User: The target is an Ig-like domain-containing protein from Neoptera: MFSGVIFLTLLLGVRAEDDTSGPVFVREPPNRIDFSNTTGAVVECSAHGNPTPDIIWVRSDGTAVGDVPGLRQVLANGNLVFPPFRAEDYRQEVHAQVYVCLAKNSVGSVHSRDVNVRAGWW
The starting design is a 93-residue minibinder: SAELEALLREIEELLREMLAILQRAAASPDEELSEEQQREFGRIMERLHRASKRAGVSGGAVFESLMDLLAENGVTSPKVLEFVDNMFFFPGP

Computed backbone of the complex, before any changes:
């Protein structure tokens, strides 16, 4: 029969392990973002989990999305930003693209709905 | 405010003028806008752009309103819908 100190230590250990959880979206991006090249857009994506999940943006084929100077930025907070841009700087592969947000931690991963992004002239 | 209400009424009127042009084009034999209809649509688009900027209405909201109006009125012609997309958006894939 173990002492109360040993038994309490084991219970605390079990409770600490039970505190981990896989990612769940808090702000899941919408299926469609239409925006003007004169205003730009911010696409929010955030998730809850323990450990805190990482946010990664990918194309529909799963390839990672990175920064394109002046046209697309992935922020540390997980948001995808399309700055305002001149019509001559339009890039179809950036501004008319399907994106997906992934949330990952050591426990698991989830992906968002498809995010159909389209820029317009105004 | 009274100014905002007037701008929103102007936006609605302009969207209905666009609808009328698009309905006529959709009912035409080739389901295309004539050159005159395209110029008329373009002039309305310019007025719409100015009114929406003054009212603080996003271009996305304006586009969605037009698309809702087209759907409500049975305008489904792919050629007409493509013309509308080309007036609002950069070329897609």
């Amino acid at each position: 029969m173990f002492s109360g100190v040993i038994f309490l230590t084991l219970l605390l250990g079990v409770r600490a392990e039970d505190d981990t959880s896989g990612p769940v979206f808090v702000r899941e991006p919408p299926n469609r973002i239409d925006f003007s090249n004169t205003t730009g857009a911010v696409v929010e994506c955030s998730a809850h989990g323990n450990p805190t999940p990482d946010i990664i943006w990918v194309r529909s084929d799963g390839t990672a999305v990175g920064d394109v100077p002046g046209l697309r930025q992935v922020l540390a907070n997980g948001n995808l930003v399309f700055p305002p841009f001149r019509a001559e700087d339009y890039r179809q592969e950036v501004h008319a693209q399907v994106y997906v947000c992934l949330a990952k931690n050591s426990v698991g991963s989830v992906h968002s709905r498809d995010v159909n992004v389209r820029a317009g002239w105004w | 405010s009274a100014e905002l209400e007037a701008l929103l009424r102007e936006i609605e009127e302009l969207l209905r003028e666009m609808l009328a042009i698009l309905q006529r084009a959709a009912a035409s034999p080739d389901e295309e806008l004539s050159e005159e209809q395209q110029r008329e649509f373009g002039r309305i688009m310019e007025r719409l752009h100015r009114a929406s900027k003054r009212a603080g209405v996003s271009g996305g909201a304006v586009f969605e309103s037009l698309m809702d109006l087209l759907a409500e009125n049975g305008v489904t012609s792919p050629k007409v819908l493509e013309f509308v997309d080309n007036m609002f958006f950069f070329p897609g894939p």
Where is the site?

Expert: It comprises the target's strand residues Asp34 to Ser36 and Arg118 to Gly120, helical Ala87, and loop residues Asn37 to Thr39, Phe85, Tyr90, Trp121 and Trp122. All structures and binding changes here are computed, not measured in a lab.

User: Tell me if Glu12Asp with Gly60Val compromises binding.

Expert: It doesn't; predicted binding strengthens greatly, making this the incumbent, the design to build on. The start has no reliable placement. Now Val60, in helix 3, rests against target Asp34, Phe35 and Ser36, its backbone hydrogen-bonding to Ser36. Asp12, in helix 1, makes no lasting contact, so valine's added nonpolar surface is the likelier cause.

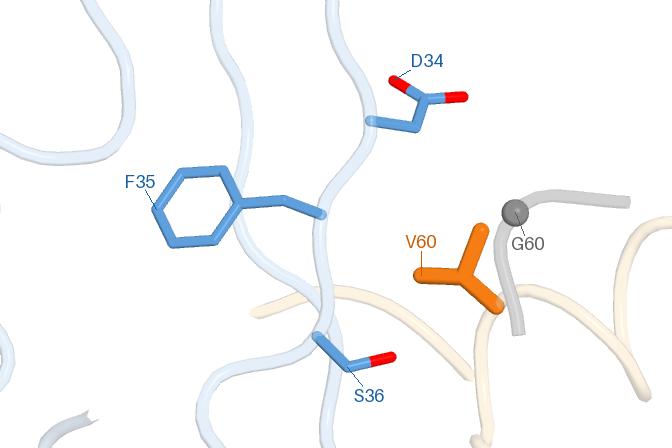
Gly60Val, old residue in gray and new in orange, beside target Asp34, Phe35 and Ser36 in blue. Only one of the repeated predictions is pictured each time, with dashes for its possible hydrogen bonds; only those that persist from model to model count as bonds in the text.

User: Might Val60Gly with Pro93Asn make a weaker binder?

Expert: Yes, far weaker in prediction. The step removes Val60's side chain and the tail proline touching target Gln92, and the binder no longer docks convincingly. That fits a role for valine without isolating it.

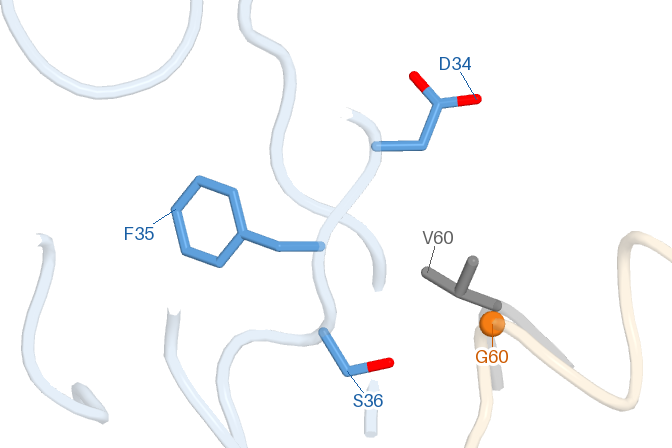
Val60Gly, overlaid on the earlier pose, with target Asp34, Phe35 and Ser36.

User: Evaluate His49Val with Gly92Pro against the incumbent.

Expert: It is predicted to outperform the incumbent, and replaces it. In helix 2, His49 touches only target Trp122, whereas Val49 also reaches Trp121. The tail trades contacts with target Tyr90 and Gln92 for packing of Pro92 and Pro93 against Trp121; proline rings suit aromatic faces. Binder Lys53 also meets target Trp122, and binder Met87's backbone bonds to Trp121. Either substitution could be responsible.

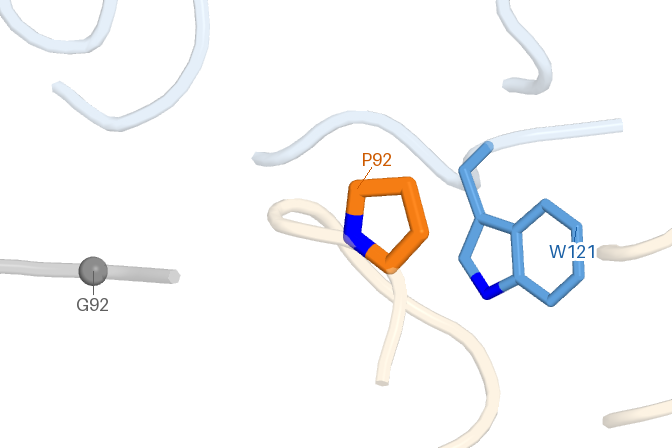
Gly92Pro with target Trp121, the old binder overlaid on the new pose.

User: Before I order Met87Ser with Phe88Leu, does it hurt binding?

Expert: Yes, predicted binding suffers badly, and docking becomes uncertain. Both original helix 4 residues hydrogen-bond to target Trp121 through their backbones, and Phe88 lies against target Trp122. Their side chains may hold that backbone in place.

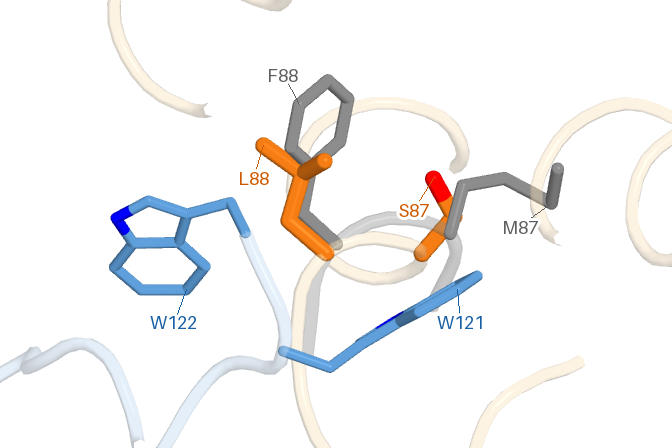
Met87Ser and Phe88Leu with target Trp121 and Trp122.

User: Is Val49His with Phe63Tyr tighter or looser than the incumbent?

Expert: Tighter, as modelled, and both are carried forward. In helix 3, Phe63 only grazes target Asp34 and Arg118, while Tyr63 hydrogen-bonds to Arg118. The restored His49 touches both target tryptophans, though binder Lys53 loses its contact. The added hydroxyl plausibly explains the gain.

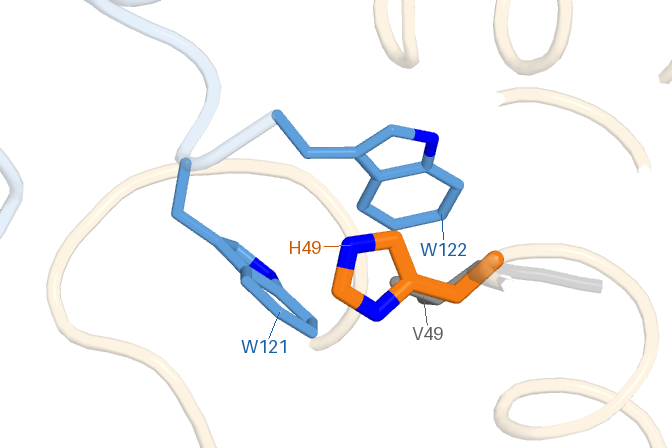
Val49His with target Trp121 and Trp122.

User: Tell me if Ser58Gln with Gly59Asn compromises binding.

Expert: Yes, severely, the prediction says. Loop residue 58 goes from glancing contacts to bonding target Thr38 and touching Thr39. But position 59, in helix 3, swaps its backbone bond with target Trp122 for packing and a bond to Trp121, and Val60 loses target Ser36. Glycine's close approach may matter more than added contacts.

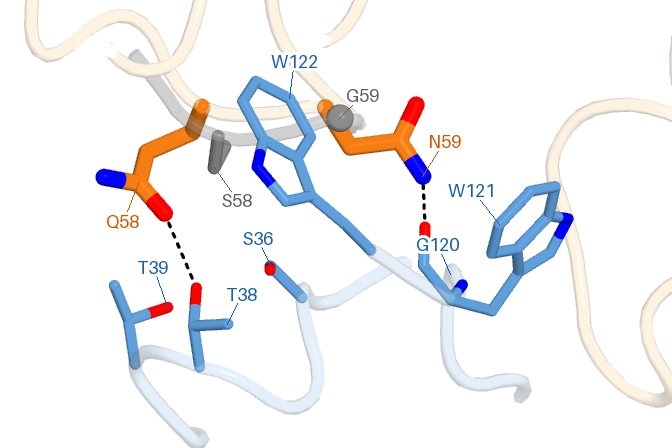
Ser58Gln and Gly59Asn with target Thr38, Thr39, Trp121 and Trp122.

User: I wonder whether Tyr63Arg with Phe90Leu weakens the binder.

Expert: Yes, it is predicted to be much weaker. Position 63 loses its bond to target Arg118, perhaps through charge repulsion. The tail's Phe90 nestles among target Asn37, Phe85, Ala87, Tyr90 and Ala119 to Trp121, pairing backbones with Ala119; Leu90 reaches only Trp122. The binder shifts, shedding helix 3 contacts.

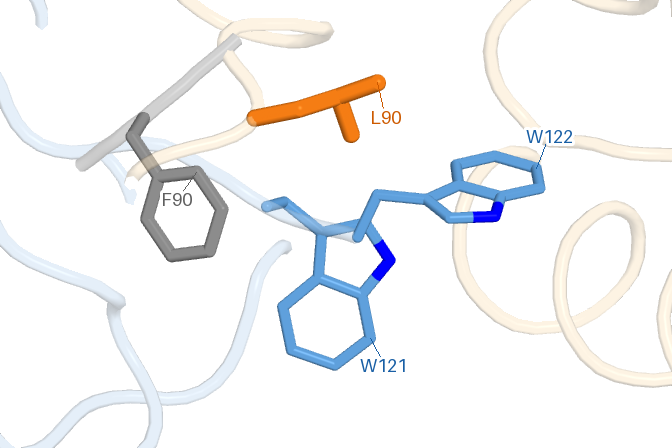
Phe90Leu with target Trp121 and Trp122, the old binder overlaid on the new pose.

User: Evaluate Ser52Asp with Asp85Leu.

Expert: It is expected to underperform the incumbent by far, with no dependable placement. Ser52, in helix 2, hydrogen-bonds to target Trp122, and Asp85, in helix 4, forms a salt bridge with target Arg118, which leucine cannot do.

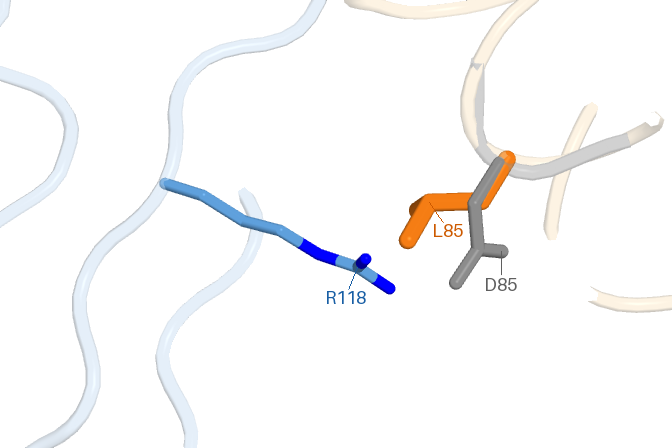
Asp85Leu, overlaid on the earlier pose, with target Arg118.

User: Before Ser58Ile with Gly59Leu goes on the order sheet, does it hurt?

Expert: Yes, modelled binding suffers greatly. Ile58 meets target Thr39, and Leu59 adds packing while keeping the backbone bond with target Trp122. Val60 loses target Asp34 but bonds to Ser36. These contacts don't explain so large a drop.

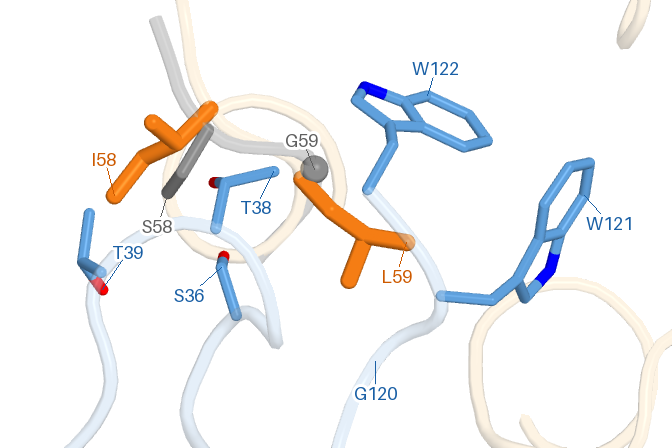
Ser58Ile and Gly59Leu with target Ser36, Thr39, Gly120 and Trp122.

User: Is Ser52Asn with Phe90Ile tighter or looser?

Expert: Far looser in prediction, with no settled pose. Ser52's hydrogen bond and Phe90's pocket are both at stake, and branched isoleucine probably substitutes poorly for a flat ring.

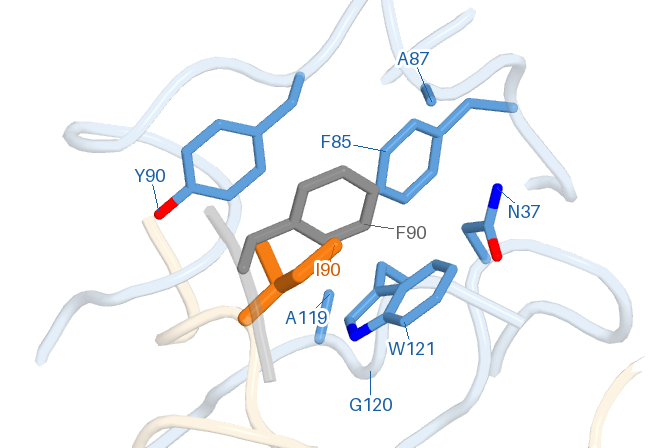
Phe90Ile, overlaid on the earlier pose, with target Asn37, Phe85, Tyr90 and Trp121.

User: Tell me if Ser52Lys with Val57His compromises binding.

Expert: Yes, computed binding falls sharply. Lys52 merely brushes target Trp122, where serine hydrogen-bonds, and loop residue 57 loses its faint touch there. With Phe90 retained, this suggests serine matters in itself.

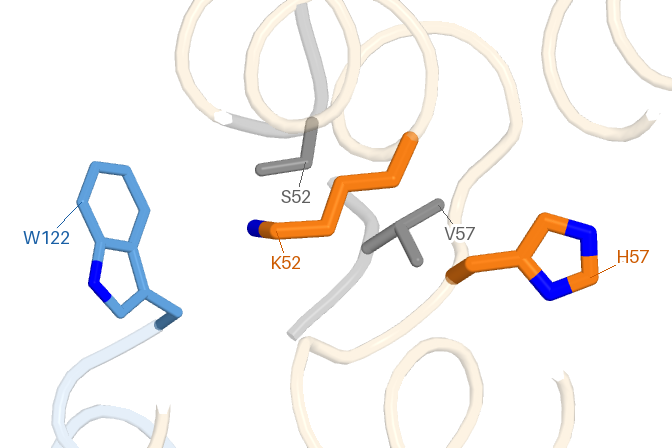
Ser52Lys and Val57His with target Trp122.

User: Would Ser52Met with Phe90Val make a weaker binder?

Expert: Yes, much weaker as modelled, and it cannot be placed reliably. Methionine lacks the hydroxyl for target Trp122, and valine probably underfills Phe90's pocket.

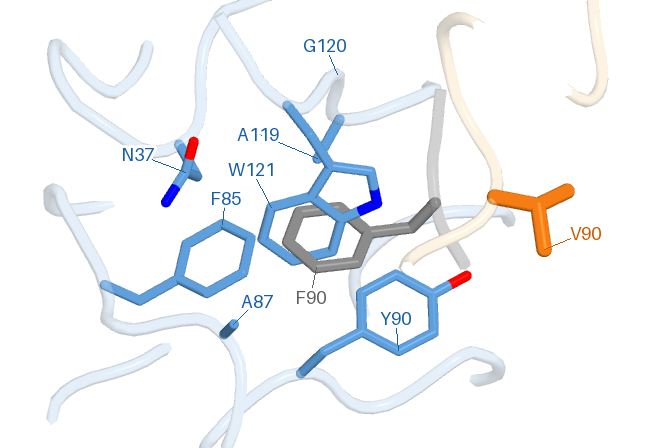
Phe90Val with target Asn37, Phe85, Tyr90 and Trp121.

User: Evaluate Ser52Glu with Phe90Ile.

Expert: Its predicted binding falls far below the incumbent's, and no clear pose emerges. The pocket again loses its ring, while a longer, charged side chain replaces the serine beside target Trp122.

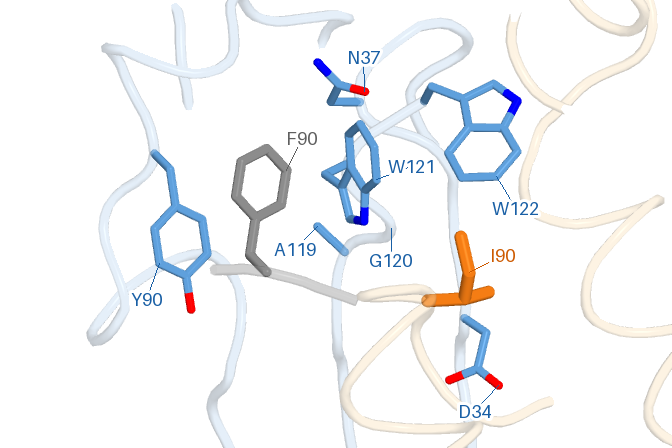
Phe90Ile, overlaid on the earlier pose, with target Asn37, Tyr90, Ala119 and Trp121.

User: Before I order Ser52Asn with Tyr63Phe, does it hurt?

Expert: Yes, predicted binding suffers heavily. Asn52 loses hold of target Trp122, and Phe63 only skims target Asp34 and Arg118. Two hydrogen bonds vanish together, so their shares are unknown.

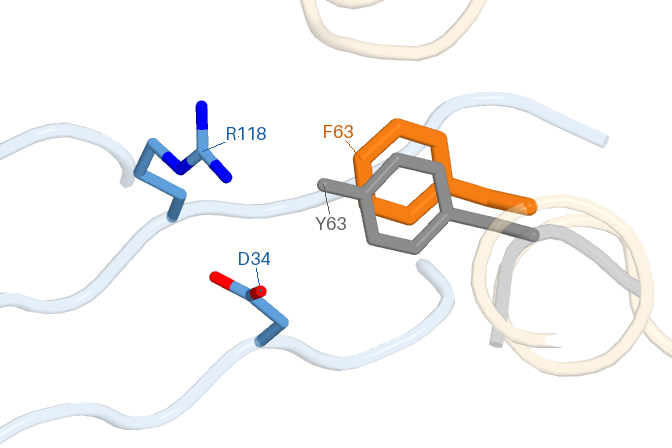
Tyr63Phe with target Asp34 and Arg118.

User: Is Val60Pro with Asp85Glu tighter or looser?

Expert: Much looser, by computation. Both positions keep their contacts, and binder Pro91 gains target Tyr90. However, Tyr63 loses its bond to target Arg118, and Met87 and Pro93 lose target Trp121. Rigid proline or longer glutamate may disturb the surrounding fit.

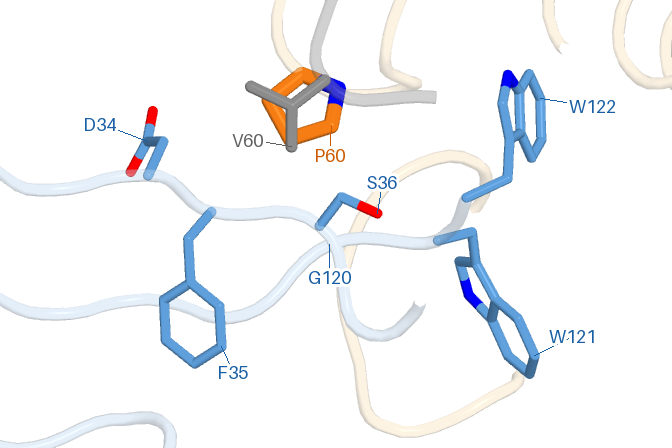
Val60Pro with target Asp34, Phe35 and Ser36.

User: Tell me if Asp85Gly with Phe89Pro compromises binding.

Expert: Yes, drastically in prediction, leaving no trustworthy pose. The step removes the salt-bridging carboxylate and the tail ring lying across target Asp34 and Arg118 to Gly120. Both replacements could also distort the backbone.

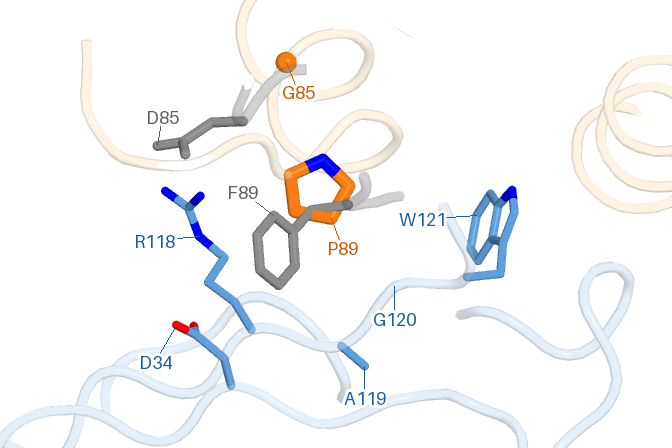
Asp85Gly and Phe89Pro with target Asp34 and Arg118 to Trp121.

User: I wonder whether Gly59Trp with Phe88Tyr weakens the binder.

Expert: Yes, it is expected to be far weaker. The original residues pair backbones with target Trp122 and Trp121, respectively. The variant sits differently, and neither replacement keeps a stable contact, possibly because of added bulk.

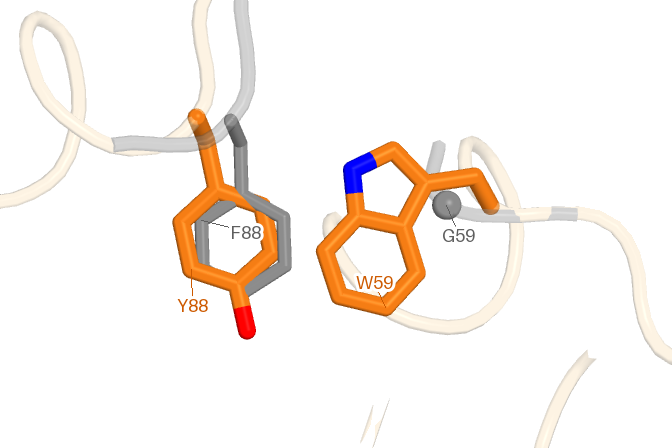
Gly59Trp and Phe88Tyr, the old binder overlaid on the new pose, with no target residue near enough to draw.

User: Evaluate Ser58Pro with Phe90Gly.

Expert: It is predicted to trail the incumbent badly. Pro58 loses serine's light contacts, and Gly90, lacking a side chain, just grazes target Tyr90 and Ala119. Binder Tyr63 and Phe88 lose their hydrogen bonds, and new packing by Leu48 and Pro91 apparently cannot compensate.

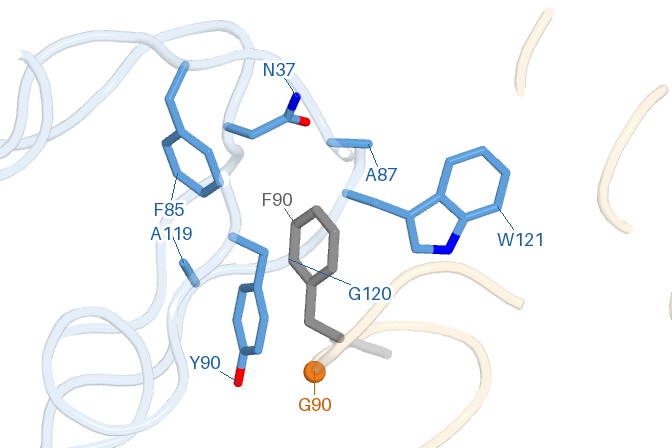
Phe90Gly with target Asn37, Phe85, Tyr90 and Ala119.

User: Before I order Met45Gln with Pro93Arg, does it hurt?

Expert: Yes, computed binding suffers greatly. In helix 2, Gln45 touches target Trp122 as methionine does. But binder positions 87, 92 and 93 let go of target Trp121, and the tail bonds to target Tyr90 and Gln92 instead, seemingly a poorer arrangement.

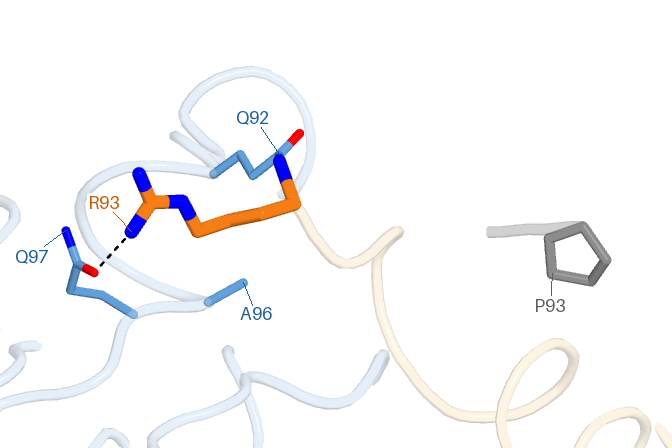
Pro93Arg with target Gln92, Ala96 and Gln97, the old binder overlaid on the new pose.

User: Which design is best overall?

Expert: The incumbent from step five, carrying Glu12Asp, Gly60Val, Phe63Tyr and Gly92Pro. It has a confidently modelled interface and far better predicted binding than the start: SAELEALLREIDELLREMLAILQRAAASPDEELSEEQQREFGRIMERLHRASKRAGVSGVAVYESLMDLLAENGVTSPKVLEFVDNMFFFPPP

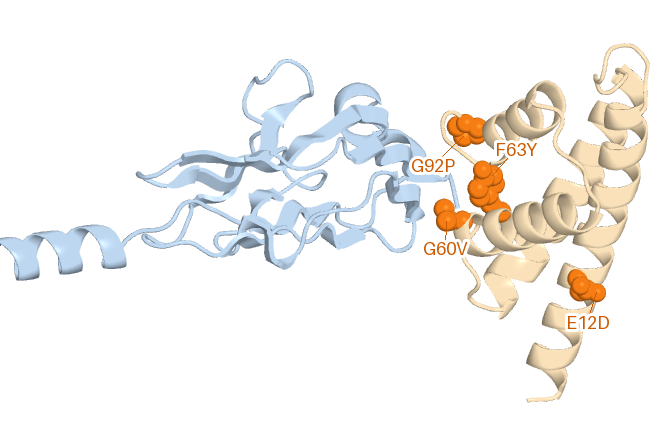
The final complex, target pale blue and binder pale orange, with side chains that differ from the start as orange spheres.

User: What does this target want from a binder?

Expert: The predictions favor surrounding target Trp121 and Trp122 with binder Met45, His49, Phe88 and prolines at 92 and 93, plus a small hydroxyl side chain at 52. They favor aromatic rings at binder 89 and 90, valine at 60 against the target's Asp34 to Ser36 strand, and Tyr63 and Asp85 as polar partners for target Arg118. Backbone hydrogen bonds from binder 59, 87, 88 and 90 complete the interface.

They disfavor enlarging Ser52 or Gly59, removing Phe90's ring, and replacing Val60, Tyr63 or Asp85, even conservatively. Because every step pairs two substitutions, each single-position preference remains an inference.